Client: A tyrosine sits next to last in my target, the DUF4911 domain-containing protein from Carboxydocella. What suits the site around it?

The target reads: MAKRYRGQGGVSTVRPGGHPEEVFLKIKIAPGCIRYLKNILEGYEHLAFMVPLNGREGIVALHTTSSLKNNLIAVLENLPFPVVFLYD

My starting nanobody, numbered sequentially, reads: QVQLQESGGGLVQAGGSLRLSCAASGTSISLYTVGWYRQAPGKERELVAGINTKGGTVYADSVKSRFTISRDNAKNTVYLQMNSLKPEDTAVYYCAAVRPYDLNRQYWGQGTQVTVSS

The predicted pose of the binder on its target:
């Protein structure tokens, strides 16, 4: 595990040696919605931390915990703009 | 057991159109986020278009306005309508499906070749 972790579905990745339960989701949205999503997530104290993977294409990683993963997905599915979960 | 079968690929002249189909069996495709991906020789696989369980869509910038993803739940099929094709659209096209709450499990079709001649 020499690089950032990744899972087969982008979820349930466990890093060896220290921080079990940390997971991430990879998603695509319209690039113009990245700032809007960031602001929304900041309103949900500690739900997720966003890292752009390809801002030009609207591809971002959302880092969360296994205990908050389903809450994060529910928030993402109820946003006022399309979110598509990516794989691999 | 979920299986995806792509069809509709082939050889087409630049400026032409093709419609790719991704037929699902063993499940209802309405439960899934579905993406069309492509991989050209020597290039990384890239997402071309995606459709979520609520019908929301996203597109790669390179295909925006030319390609349309859609889902017909009655036929258990997802489509990619490709218009104004360019030689740079030449690739193997794959559909992939994943459920939002089970993102560790994905299903992929075998791929269908699209070749656009100039």
């Amino acid at each position: 595990m020499a690089k950032r972790y990744r899972g087969q579905g982008g979820v349930s990745t466990v890093r060896p040696g220290g921080h079990p339960e940390e997971v991430f989701l990879k998603i695509k949205i319209a690039p113009g919605c990245i700032r809007y999503l960031k602001n929304i997530l900041e309103g949900y104290e500690h739900l997720a931390f966003m890292v752009p993977l390809n801002g030009r294409e609207g591809i971002v990683a959302l880092h969360t915990t296994s205990s908050l993963k389903n809450n994060l997905i529910a928030v993402l599915e109820n946003l006022p703009f399309p979110v598509v979960f990516l794989y691999d | 057991q979920v299986q995806l079968q792509e069809s509709g690929g082939g050889l087409v002249q630049a400026g032409g159109s093709l419609r790719l189909s991704c037929a699902a069996s063993g499940t209802s495709i309405s439960l899934y986020t579905v993406g069309w991906y492509r991989q050209a020789p020597g290039k990384e696989r890239e997402l071309v278009a995606g459709i979520n369980t609520k019908g929301g869509t996203v597109y790669a910038d390179s295909v925006k306005s030319r390609f349309t993803i859609s889902r017909d739940n009655a036929k258990n099929t997802v489509y990619l309508q490709m218009n104004s094709l360019k030689p740079e659209d030449t690739a193997v096209y794959y559909c992939a499906a994943v459920r939002p709450y089970d993102l560790n499990r994905q299903y992929w079709g075998q791929g269908t070749q699209v070749t656009v001649s100039s």

Consultant: That tyrosine, Y87, ends a loop stretch running from V83, with the target's helix residues K69, I73 and E77 also in the site. Every structure and outcome here is computed, so plausible but unmeasured.

Client: Give me a call on T33→S in CDR1 with Y101→R in CDR3: keep, cut, or indifferent?

Consultant: Keep; predicted binding improves greatly, making this the incumbent. The pose shifts, and position 33 trades packing on the target's V84 for packing on F85 and a hydrogen bond to its backbone. Y101 lay against the target's N70 and I73; arginine retains I73 and forms a salt bridge with E77. Either substitution could be responsible.

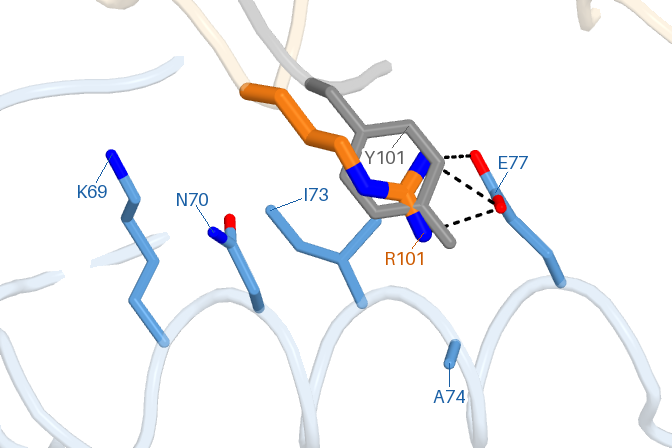
Y101→R near the target's K69, I73 and E77, with the old side chain gray, the new orange and target residues blue. Only one of the repeated predictions is pictured each time, with dashes for its possible hydrogen bonds; the text goes by what most predictions agree on, which may be fewer bonds.

Client: Does Q106→Y in CDR3 gain or lose affinity against the incumbent?

Consultant: It loses predicted affinity. Tyrosine keeps the contact with the target's Y87 and reaches V11, but gives up glutamine's hydrogen bond to the D88 backbone. The binder's R101 also loses a backbone bond to the target's K69.

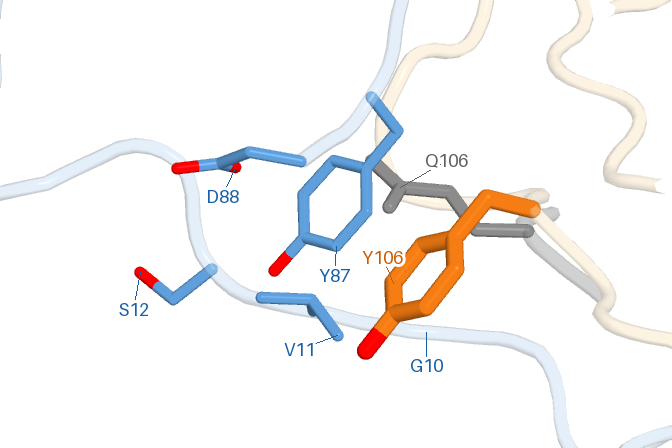
Q106→Y beside the target's V11, Y87 and D88.

Client: Would Y107→P in CDR3 compromise the hold?

Consultant: Unlikely; the modelled hold tightens, so this becomes the incumbent. Both residues only graze the target's Y87, but the binder's R105 now packs there and Q106 swaps packing for a backbone hydrogen bond. Proline may steady the loop for its neighbours.

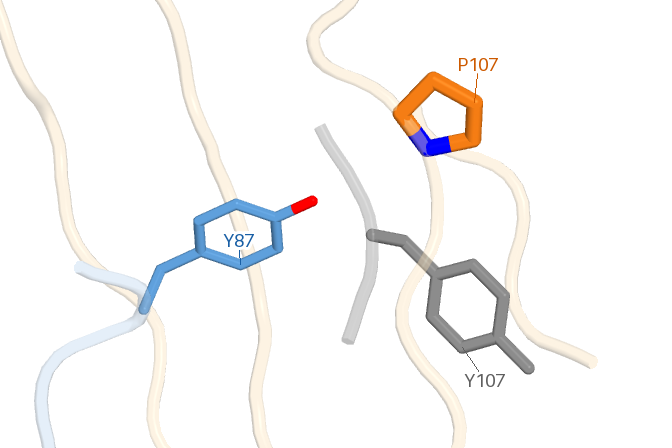
Y107→P near the target's Y87, with the old binder laid onto the new pose.

Client: Rate G50→L in CDR2 with N104→Q in CDR3: positive, negative, or null?

Consultant: Strongly negative for predicted affinity, with no reliable pose. G50 skims the target's V84, while N104 has no lasting contact. Leucine may crowd the interface, though the pair obscures the cause.

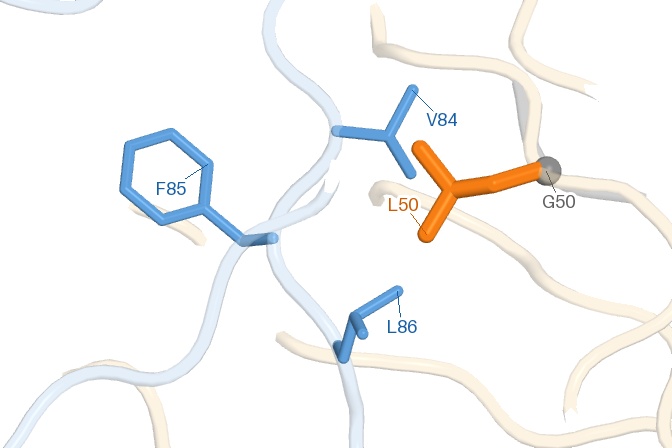
G50→L near the target's V84, F85 and L86, overlaid on the earlier pose.

Client: Your call on P100→I in CDR3?

Consultant: Cut; predicted binding worsens sharply. Isoleucine keeps proline's packing on the target's I73 and F85 and adds E77, so contacts don't explain it. Perhaps the loop needs proline's constrained backbone.

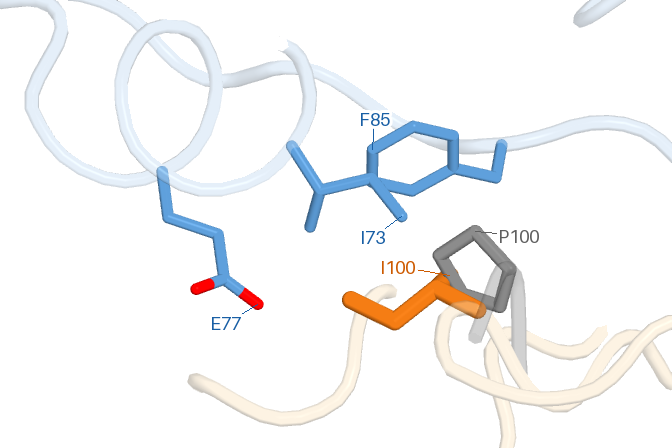
P100→I among the target's I73, E77 and F85.

Client: Does A97→D with N104→D, both in CDR3, gain or lose?

Consultant: It loses much of its predicted affinity, and the model cannot place it confidently. A97 brushed the target's Y87 and N104 had no steady partner. The added negative charges may disturb the loop.

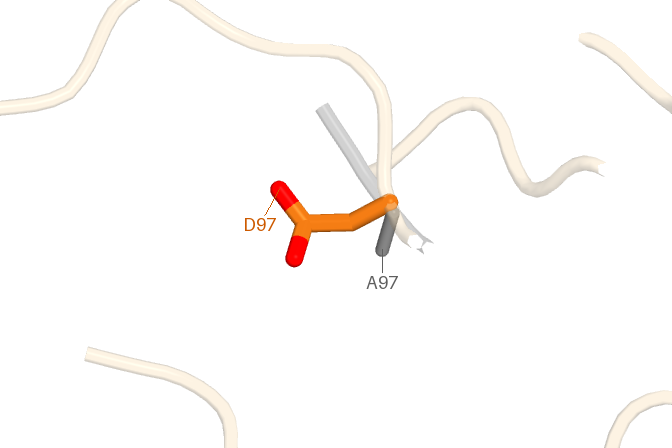
A97→D overlaid on the earlier pose, with no target residue close enough to draw.

Client: Would V98→T with Q106→L, both in CDR3, compromise the hold?

Consultant: Yes, the modelled hold weakens. Valine lay against the target's F85, L86 and Y87; the more polar threonine packs only on F85, while bonding to the L86 backbone. Leucine preserves position 106's backbone bond to Y87. The binder's R101 loses its salt bridge, which may matter.

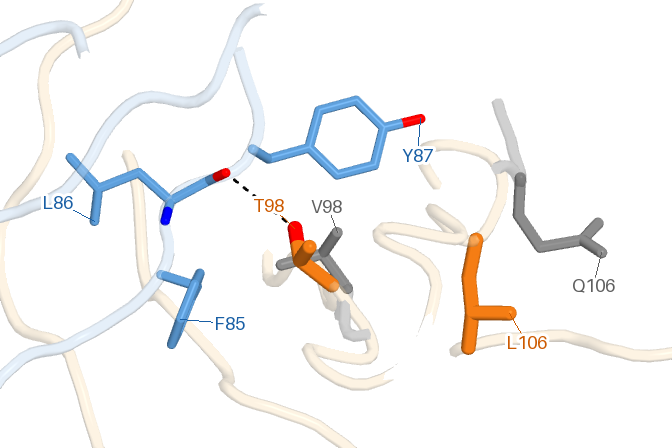
V98→T and Q106→L beside the target's F85, L86 and Y87.

Client: How do you rate S33→T with R105→W in CDR3?

Consultant: Negative, by prediction. Threonine touches the target's V84 and F85 but lacks serine's hydrogen bond. Tryptophan abandons arginine's packing and hydrogen bond at the target's Y87 for G9 and G10. Either loss could count.

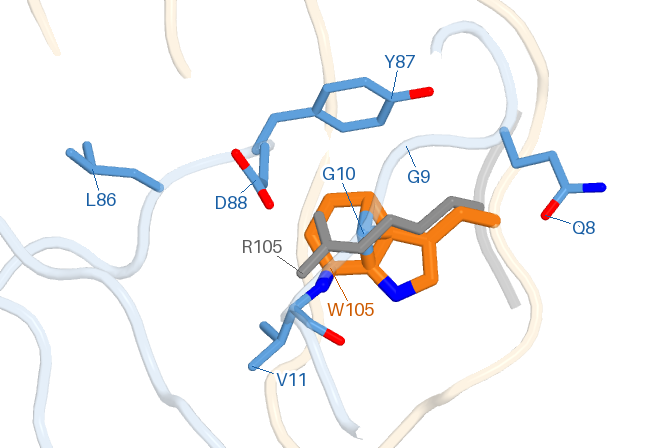
R105→W near the target's G9, G10 and Y87.

Client: Keep or cut S33→R?

Consultant: Cut; predicted binding falls steeply and the pose becomes uncertain. Serine fits against the target's F85 and bonds to its backbone, in a space probably too tight for arginine.

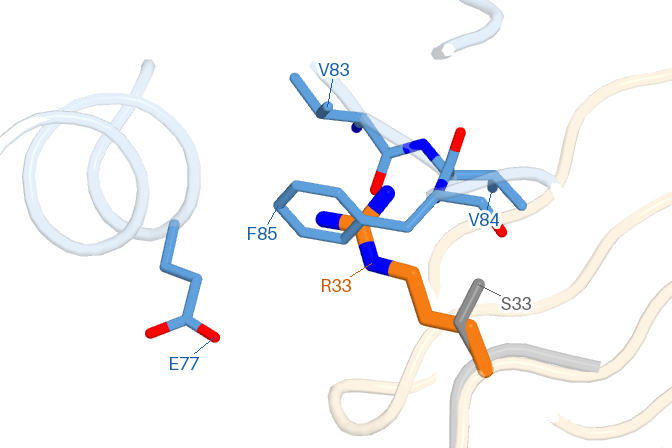
S33→R near the target's V83, V84 and F85, overlaid on the earlier pose.

Client: Does G50→M with V98→W gain or lose?

Consultant: It loses heavily in predicted affinity, with no dependable pose. Both add bulk facing the target's V84 to Y87 stretch, where glycine and valine already reach the surface. Crowding by either is plausible.

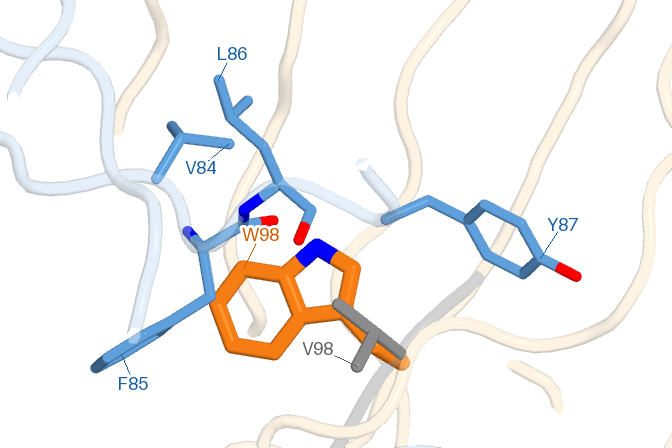
V98→W near the target's F85, L86 and Y87, overlaid on the earlier pose.

Client: Would P107→F compromise the hold?

Consultant: Yes, it is predicted to loosen. Phenylalanine finds no steady contact, and the binder's V98 and R105 stop packing on the target's Y87, while Q106 loses its backbone bond there. That again suggests proline organizes its neighbours.

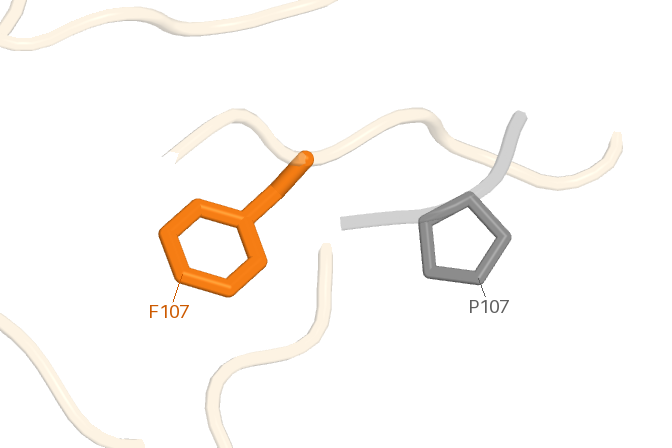
P107→F, with the old binder laid onto the new pose and no target residue close enough to draw.

Client: What is your rating for N104→Y?

Consultant: Negative, most likely, for predicted affinity. Neither residue holds the target, yet the binder's P100 and R101 leave the target's I73, and the E77 salt bridge disappears. The effect seems indirect, through loop shape.

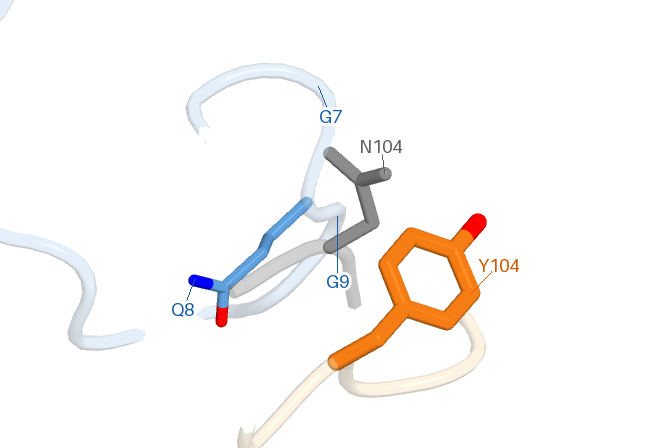
N104→Y near the target's G7, Q8 and G9, with the old binder laid onto the new pose.

Client: Your call on Y59→L in CDR2 with D102→V in CDR3?

Consultant: Indifferent; predicted binding is flat, and the incumbent stays. Y59's backbone bond to the target's K28 fades to a light touch, and position 102 has no stable contact either way.

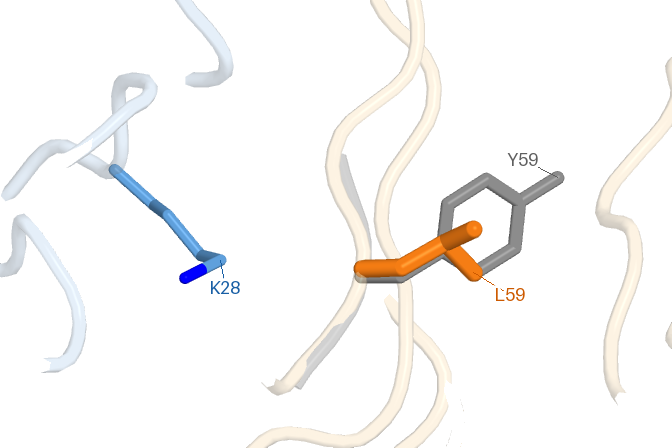
Y59→L beside the target's K28.

Client: Does N52→D in CDR2 with R105→K gain or lose?

Consultant: It gains predicted affinity and becomes the incumbent. Aspartate keeps the hydrogen bond to the target's V83 backbone but drops the V84 packing. Lysine still lies against the target's Y87, without arginine's hydrogen bond. The binder's P100 gains a backbone bond to the target's K69, though the contacts don't clearly explain the gain or assign credit.

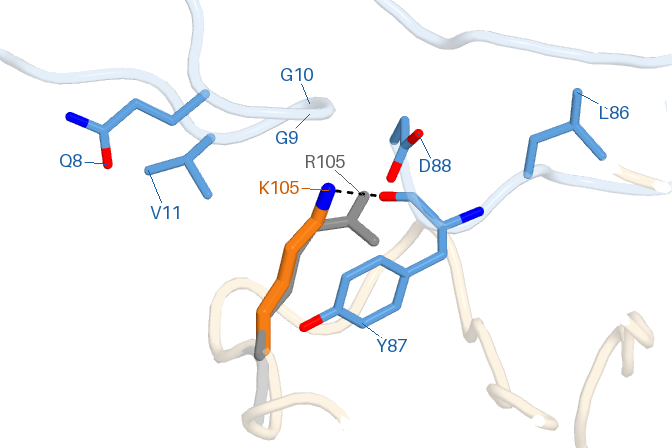
R105→K near the target's G10, L86 and Y87.

Client: Would Y59→Q compromise the hold?

Consultant: Unlikely; the modelled hold stays about the same, and the incumbent stands. Glutamine just brushes the target's K28 and E57, so the backbone bond to K28 again looks dispensable.

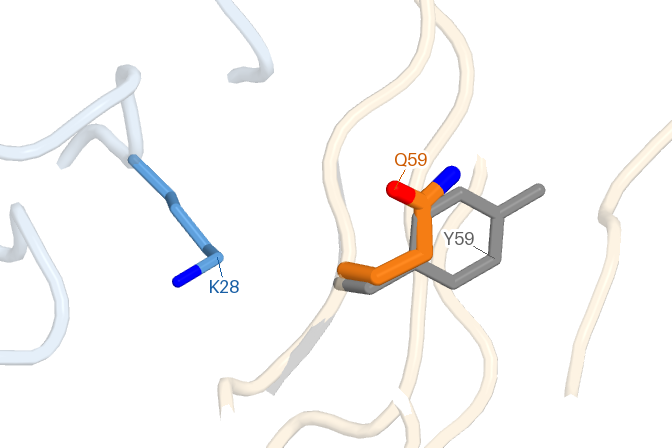
Y59→Q beside the target's K28.

Client: Rate G50→A with I51→V in CDR2.

Consultant: Strongly negative, by prediction. Alanine grazes the target's V84 and L86, while valine loses isoleucine's faint V84 contact. The binder's D52 loses its bond to the target's V83, and S33 its packing on F85. Even a methyl at 50 may push the surfaces apart, although valine could share the blame.

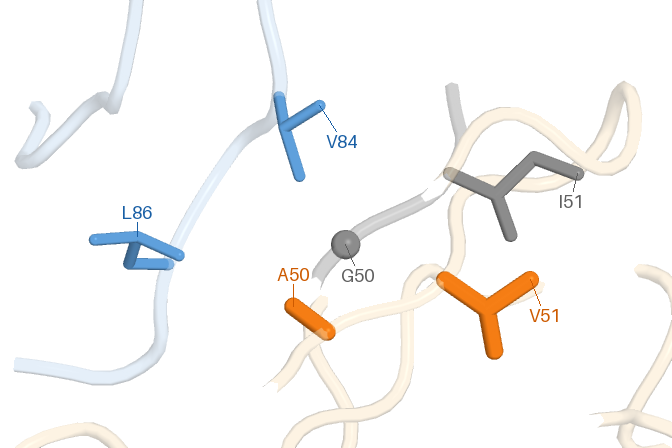
G50→A and I51→V near the target's V84 and L86.

Client: Keep or cut S33→A with R101→T?

Consultant: Cut; predicted binding is far worse, with no trustworthy pose. Alanine lacks the hydroxyl for bonding to the target's F85 backbone, and threonine cannot form a salt bridge with E77. Their separate costs are unknown.

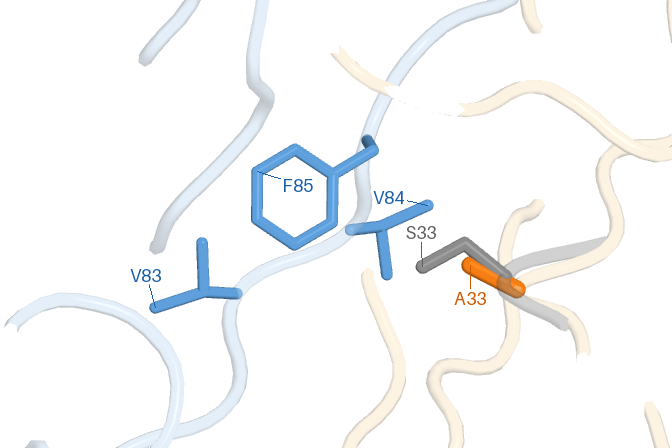
S33→A near the target's V83, V84 and F85, overlaid on the earlier pose.

Client: Which design comes out best overall?

Consultant: The one carrying T33→S, N52→D, Y101→R, R105→K and Y107→P. Its predicted binding is far better than the start's, with a confidently modelled interface.

Its sequence is: QVQLQESGGGLVQAGGSLRLSCAASGTSISLYSVGWYRQAPGKERELVAGIDTKGGTVYADSVKSRFTISRDNAKNTVYLQMNSLKPEDTAVYYCAAVRPRDLNKQPWGQGTQVTVSS

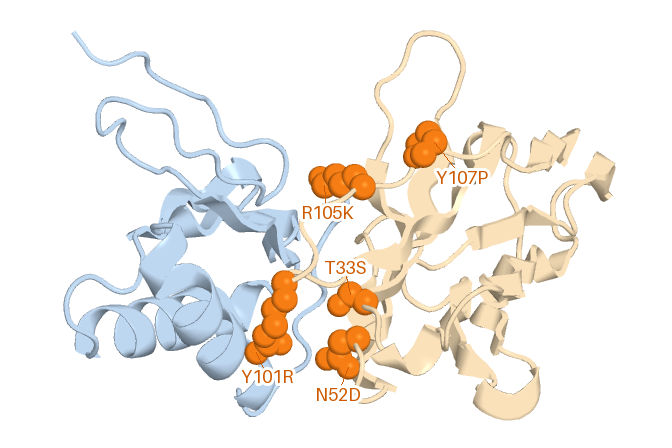
The final complex, target pale blue and binder pale orange, with side chains that differ from the start as orange spheres.

Client: So what does this target want from a binder?

Consultant: The predictions favor small polar side chains bonding to the backbone of its V83 to Y87 stretch, as the binder's S33 and D52 do, with compact hydrophobic packing from V98. The target's Y87 is surrounded by the binder's Y37, A96, V98, K105 and W108, and takes a backbone bond from Q106. On the helix side, the predictions favor a long positive side chain at binder position 101, lying against the target's I73 and pairing with E77.

They also favor binder prolines at 100 and 107, while 59 and apparently 102 tolerate change. Avoid bulk at 33 and aromatics at 104, 106 and 107. Keeping G50 and V98 looks safest, though both were only changed alongside other substitutions.